Scientist: The surface this nanobody covers is a mostly helical patch of a DUF721 domain-containing protein, mixing hydrophobic and charged side chains.

The target is: MKRIPKSYDGNKPTSRQLKDLLPEIMTKINGKIDESPIEVLEAWAQIVGPKISKMARAVSFESGVLKVKVENSTLYSLLTLHEKERLLGEMRKQFPKVKIRNILFRIG

The starting binder is: QVQLVESGGGLVRTGGSLRLSCAASGSMSSDDIFKWYRQAPGLQREWIATIANNEIQFYASSVEGRFTGSRENEETVYLYLNNLEPEDTAVYYCEVWNEDTGENYWGQGTQVTVSS

Structure prediction before any mutation:
């Protein structure tokens, strides 16, 4: 009789600590992230340079949209109105197999 | 209408330096955005710098660390070219986006030639 996965009869099964599962979850996430999202986030800093990346930080890449938090309202306007298309083009050149649809800038 | 004139180009040896100027005439303000481009013989025009003000600037990786822009005033920007190499030989162009008109304007270009 095989009940190993359900042999927790004496234990509460639902409150398992997340850190016991993190290594396995991180391995699966790293595999996907290493192929696209993390590399996209890191490329942002390389493309805009160290000064700008401190004031405009890439925070996520989901569904083809790169979200960037911008600390400076002047930089926000410059990025949104004047630099977006160039930056989007440079990101797409580095990741031709990744569908990068937009860059969304938010003050925060 | 805005008119741009680039100047400061010339012949220089490898490792040398030049200062390019872009002088605008017309209705200018501190909100206008200046950019530098270059075009080498037989190649397409390449963006190399965006200068919004003296604190907010972008540079192409090919020139970062060697080229430095500055905005003297509302009408004038400079581009300091340091540690020049033969691959930097090109016509250098200034472009401005003028907030008042909402349009982009270009200069005629200035030739930079770097000899080995």
């Amino acid at each position: 009789m095989k009940r190993i996965p359900k042999s927790y009869d004496g234990n509460k099964p639902t409150s398992r600590q997340l850190k016991d599962l993190l290594p396995e979850i991180m391995t699966k996430i790293n595999g996907k992230i290493d192929e696209s999202p993390i590399e996209v986030l890191e490329a942002w800093a390389q493309i805009v340079g160290p000064k700008i990346s401190k004031m405009a930080r890439a925070v996520s890449f989901e569904s083809g949209v790169l979200k960037v938090k911008v600390e400076n309202s002047t930089l926000y306007s410059l990025l949104t109105l004047h630099e977006k298309e160039r930056l989007l083009g440079e990101m797409r050149k580095q990741f031709p197999k990744v569908k990068i649809r937009n860059i969304l800038f938010r003050i925060g | 209408q805005v008119q741009l004139v680039e100047s400061g180009g010339g012949l220089v040896r490898t490792g040398g330096s030049l200062r390019l100027s872009c002088a605008a005439s017309g209705s200018m303000s501190s909100d206008d955005i200046f950019k530098w481009y270059r075009q080498a013989p037989g190649l397409q025009r390449e963006w190399i710098a965006t200068i919004a003000n003296n604190e907010i600037q972008f540079y192409a990786s090919s020139v970062e660390g060697r080229f430095t822009g500055s905005r003297e005033n509302e009408e004038t920007v400079y581009l300091y070219l340091n540690n020049l190499e033969p691959e930097d030989t090109a016509v250098y162009y200034c472009e401005v986006w003028n907030e008042d008109t909402g349009e982009n304007y270009w200069g005629q270009g200035t030739q930079v030639t770097v000899s080995s």

Colleague: Every structure and binding outcome here comes from computation, not experiment. Numbering runs sequentially along each chain, without an antibody scheme.

Scientist: Take A52D with F58L, in CDR2. Binder A52 grazes target L78, while F58 rests against target V48, I52, L78, L79 and E83. What happens?

Colleague: Predicted binding is greatly reduced, with no reliable pose. A charge beside hydrophobic L78 may be costly, though the edits aren't separated. The start remains our reference, the best design so far.

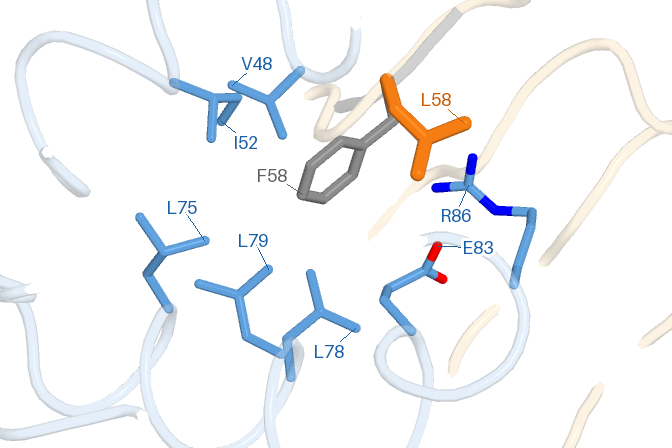
F58L overlaid on the reference pose near target I52 and L78, with the old side chain gray, the new orange and target residues blue. In every panel, a dashed line is a polar contact in that particular model; the text goes by what most predictions agree on, which may be fewer bonds.

Scientist: And N53L, where the asparagine just reaches target T74?

Colleague: It underperforms in silico and cannot be placed confidently. This edge position may prefer a polar side chain.

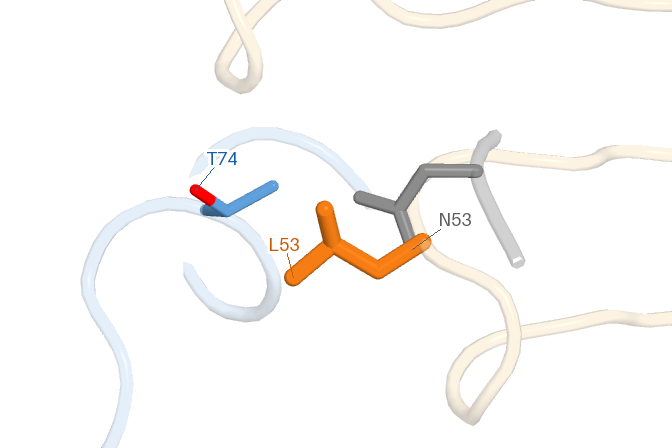
N53L beside target T74.

Scientist: What about F58M, replacing that ring among target V48, I52, L78, L79 and E83?

Colleague: Predicted binding is greatly improved, making this the reference. Methionine keeps those contacts, binder K35 gains a hydrogen bond to target H82's backbone, and binder T50 meets target L78. A slimmer side chain may let its neighbors settle closer.

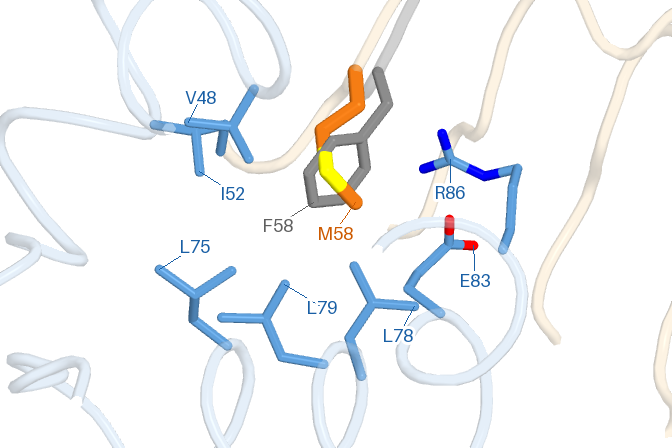
F58M among target V48, I52, L78, L79 and E83.

Scientist: Suppose we combine I33P in CDR1 and W97Y in CDR3. Both old residues touch target H82, and I33 also touches target L78.

Colleague: Predicted binding is essentially unchanged, so neither is kept. The same contacts persist, suggesting that smaller side chains suffice.

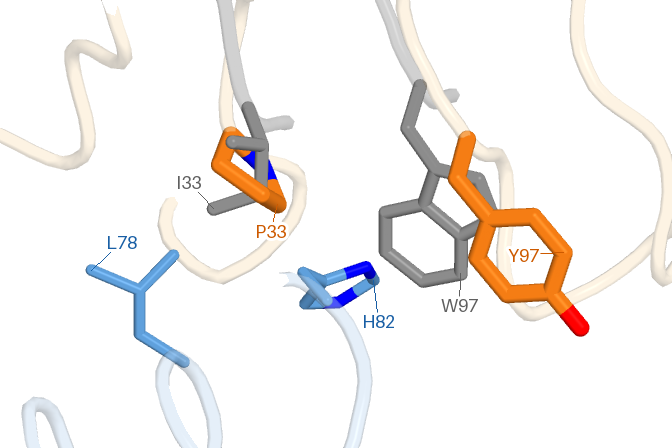
I33P and W97Y against target L78 and H82.

Scientist: How does N54D fare? The asparagine skims target K51.

Colleague: It ties with the reference in silico and is set aside. Aspartate also stays marginal, perhaps too distant for its charge to help.

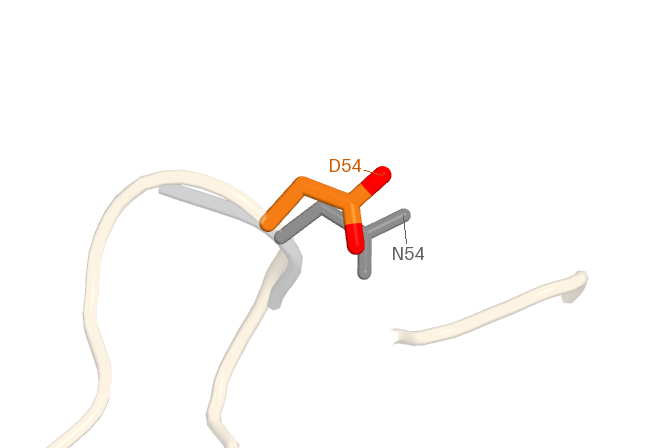
N54D, with no target residue close enough to draw.

Scientist: Consider I33E, K35F, T50A and E55M. Binder I33, K35 and T50 cover target L78, H82 and E83, with K35 salt-bridging and T50 hydrogen-bonding to E83. Binder E55 brushes target K51 and M55.

Colleague: That variant underperforms badly in silico, without a dependable pose. Removing both polar partners of E83 is a plausible cause, but the other edits could contribute.

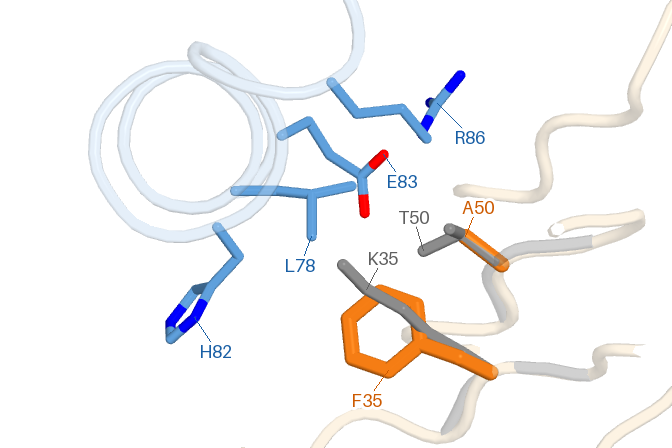
K35F and T50A overlaid on the reference pose near target H82 and E83.

Scientist: What of I33Y, K35P, N53H and Y59R? I33 and K35 cover target L78, H82 and E83; N53 and Y59 graze target T74 and I47, respectively.

Colleague: Predicted binding is sharply reduced, and no convincing pose emerges. Among several possible causes, proline cannot replace lysine's salt bridge and may distort the strand.

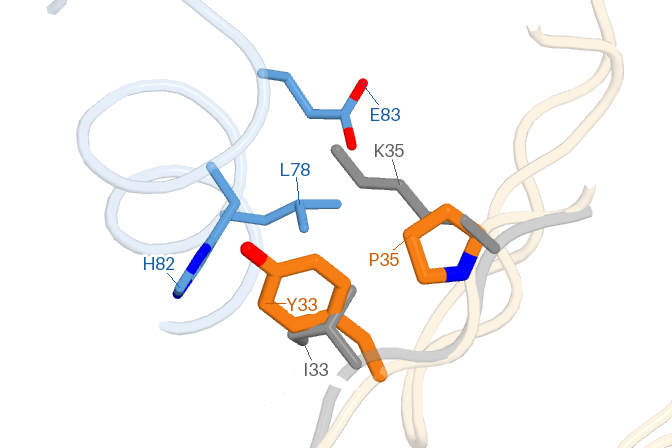
I33Y and K35P overlaid on the reference pose near target L78, H82 and E83.

Scientist: And M28I with N54D? M28 has no lasting target contact, and N54 skims target K51.

Colleague: The pair underperforms in silico. Yet D54 makes a backbone hydrogen bond with K51, and binder E99 touches and hydrogen-bonds to target H82. Since N54D alone is neutral, M28I seems implicated, but the contacts don't explain why.

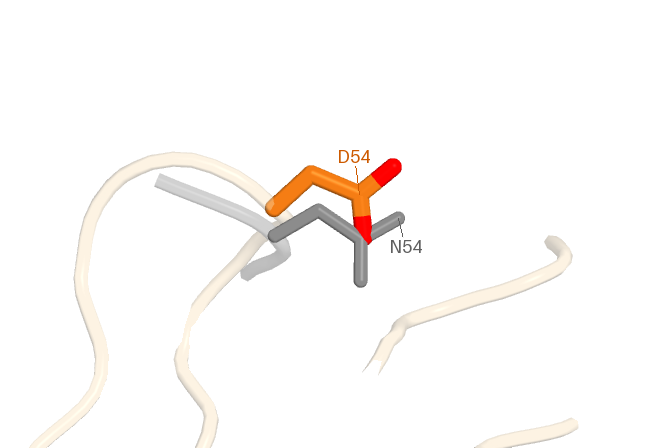
N54D, with no target residue within drawing distance.

Scientist: Does E55D matter? The glutamate brushes target K51 and M55.

Colleague: Predicted binding is about the same, and the reference stands. Both light contacts survive, so side-chain length seems unimportant here.

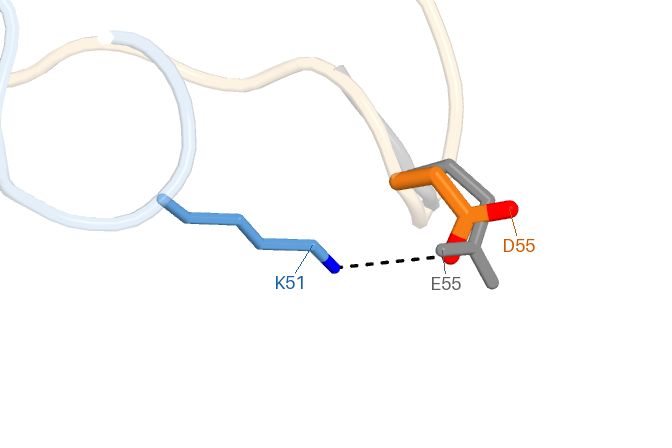
E55D beside target K51.

Scientist: What about I33P alone, where isoleucine lies against target L78 and H82?

Colleague: It matches the reference in silico without replacing it. Proline touches both residues, apparently supplying comparable nonpolar surface.

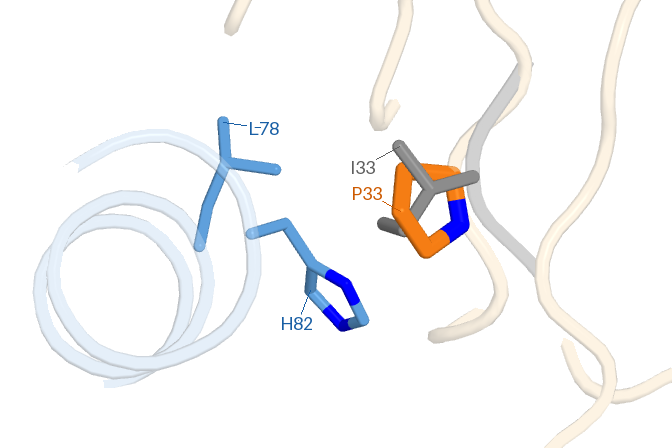
I33P against target L78 and H82.

Scientist: Take K35N, T50K, Q57W and W97Y. K35 and T50 engage target E83, Q57 grazes target I52, and W97 leans on target H82.

Colleague: Predicted binding is greatly reduced, leaving the pose uncertain. A lysine at 50 may be unable to stand in for K35, though four simultaneous edits obscure the cause.

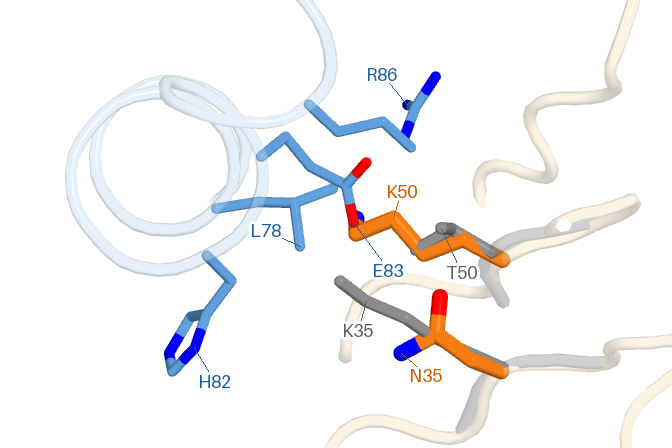
T50K and K35N overlaid on the reference pose near target H82 and E83.

Scientist: And D32S, at a CDR1 position without persistent target contact?

Colleague: It underperforms in silico. Serine makes no lasting contact either, while binder E99 gains packing and a hydrogen bond with target H82. The contacts leave this loss unexplained.

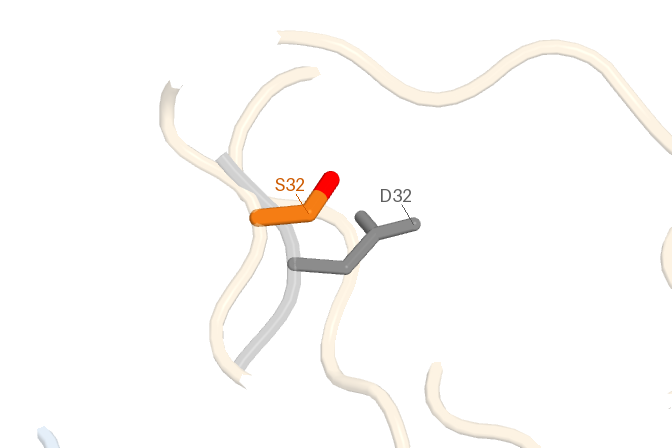
D32S, with no target residue near enough to show.

Scientist: Consider I33P, E55D, Q57I and W97Y. I33 and W97 cover target L78 and H82, while E55 and Q57 lightly touch target K51, M55 and I52.

Colleague: This variant outperforms the reference in silico, and all four edits carry forward. Their contacts are similar, and binder M58 loses target V48, so the gain has no obvious structural explanation. Q57I is the only new edit, but the combination could be responsible.

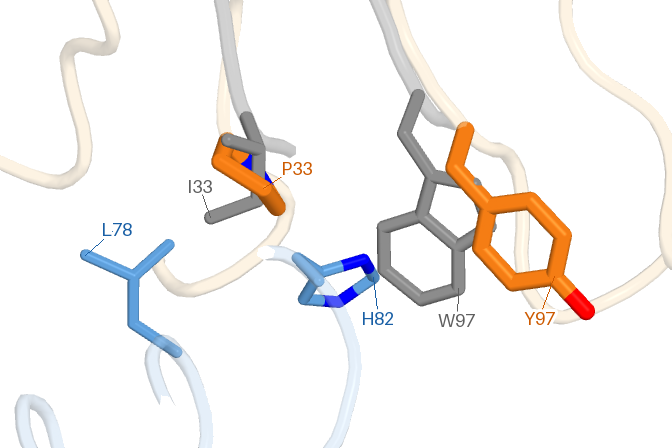
I33P and W97Y beside target L78 and H82.

Scientist: How about I56V? The isoleucine sits against target T74 and L75.

Colleague: Predicted binding is reduced. Valine keeps both contacts, and binder M58 now reaches target V48 and L87. The shorter side chain probably fills its space less completely.

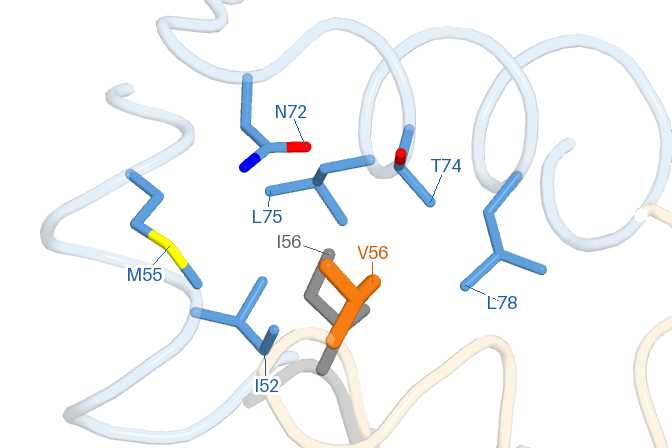
I56V among target M55, T74 and L75.

Scientist: And N54D with M58L? N54 skims target K51; M58 contacts target I52, L78 and E83.

Colleague: Predicted binding is improved, and this becomes the reference. D54 stays peripheral and L58 retains only I52, but binder I56 gains target M55 and binder E99 hydrogen-bonds to target H82. Leucine may shift how the binder sits, although it isn't tested alone.

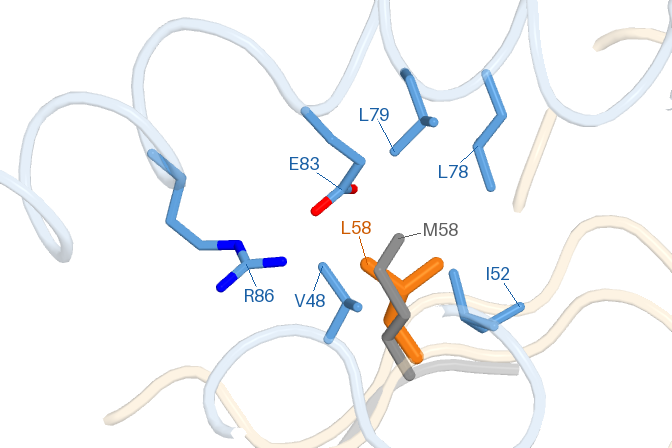
M58L among target I52, L78 and E83.

Scientist: What about D32S with E103Q? Neither original residue holds a target contact.

Colleague: Predicted binding is effectively unchanged, so neither is adopted. Both remain off the interface, while binder E99 replaces Y97 in packing against target H82. Why D32S is tolerated here is unclear.

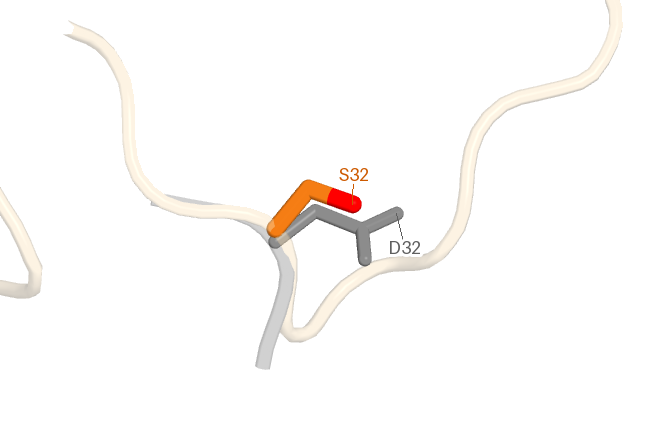
D32S, with no target residue in drawing range.

Scientist: Take L58T and Y97S, where leucine meets target I52 and tyrosine meets target H82.

Colleague: The variant underperforms heavily in silico, with no trustworthy pose. Small polar replacements probably sacrifice packing at one or both sites.

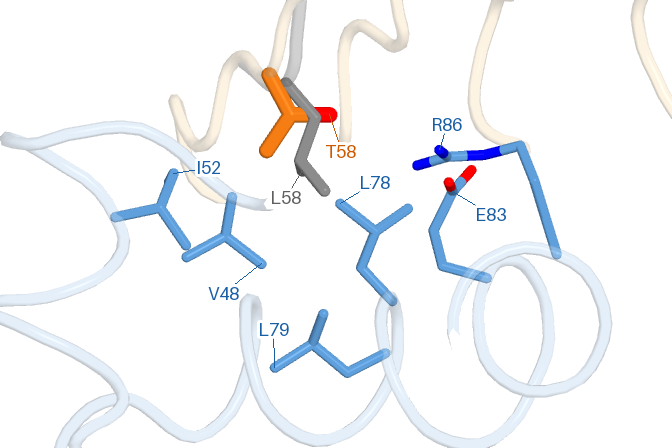
L58T overlaid on the reference pose near target I52 and L78.

Scientist: And A52I, I57T, L58K and Y59F? Binder A52 rests on target L78; L58 and, faintly, I57 touch target I52; Y59 grazes target I47.

Colleague: Predicted binding is severely reduced, and placement is unreliable. Crowding at 52 or charge at 58 could each contribute.

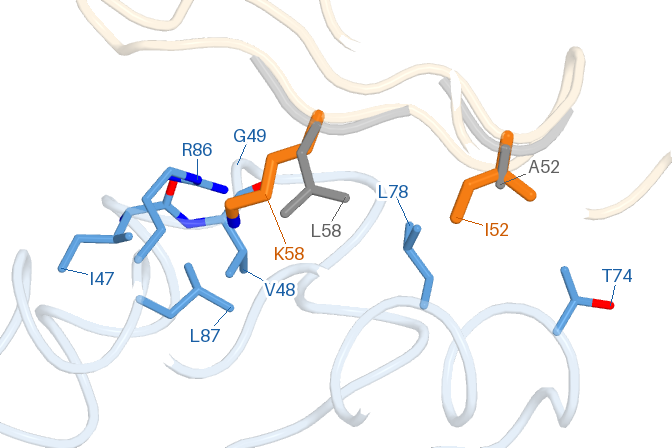
L58K and A52I overlaid on the reference pose near target V48, L78 and R86.

Scientist: What of K35W, N53L, L58D and E99D? K35 bonds to target E83 and H82, N53 brushes target T74, L58 meets target I52, and E99 hydrogen-bonds to H82.

Colleague: It underperforms by a wide margin in silico, with no credible pose. Losing the salt bridge and putting charge against a hydrophobic patch are likely liabilities, though neither is isolated.

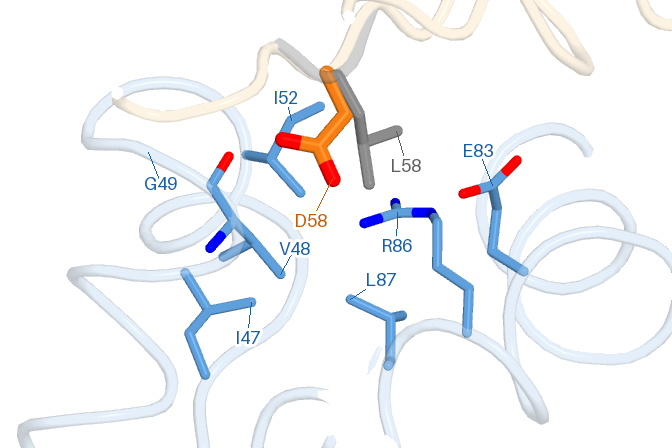
L58D overlaid on the reference pose near target V48, I52 and E83.

Scientist: Which design comes out best overall?

Colleague: The one carrying I33P, N54D, E55D, Q57I, F58L and W97Y. Its predicted binding is greatly improved over the start, with a confidently modelled interface.

Its sequence is: QVQLVESGGGLVRTGGSLRLSCAASGSMSSDDPFKWYRQAPGLQREWIATIANDDIILYASSVEGRFTGSRENEETVYLYLNNLEPEDTAVYYCEVYNEDTGENYWGQGTQVTVSS

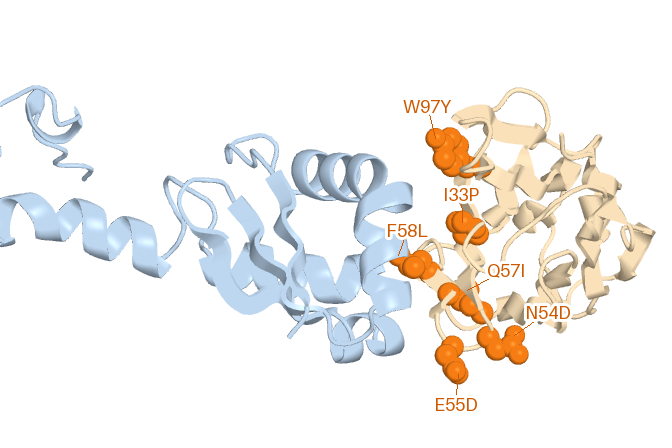
The final complex, with the target pale blue, the binder pale orange and side chains differing from the start as orange spheres.

Scientist: So what does this target want from a binder?

Colleague: The predictions favor polar anchors surrounded by close nonpolar packing. Binder K35 and T50 supply a positive charge and a hydroxyl to target E83. At the edges, binder D55 salt-bridges target K51 in the final model, and framework W47 lies against target R86. Target H82 suits proline or isoleucine at binder 33, an aromatic at 97 and a hydrogen bond from E99.

In CDR2, they favor small A52 against target L78, isoleucine over valine at 56, and methionine or, in the later background, leucine at 58 against target I52. They disfavor leucine at binder 53 and, judging only from combined edits, replacing K35 or T50, adding bulk or charge at 52, and making 58 polar or charged.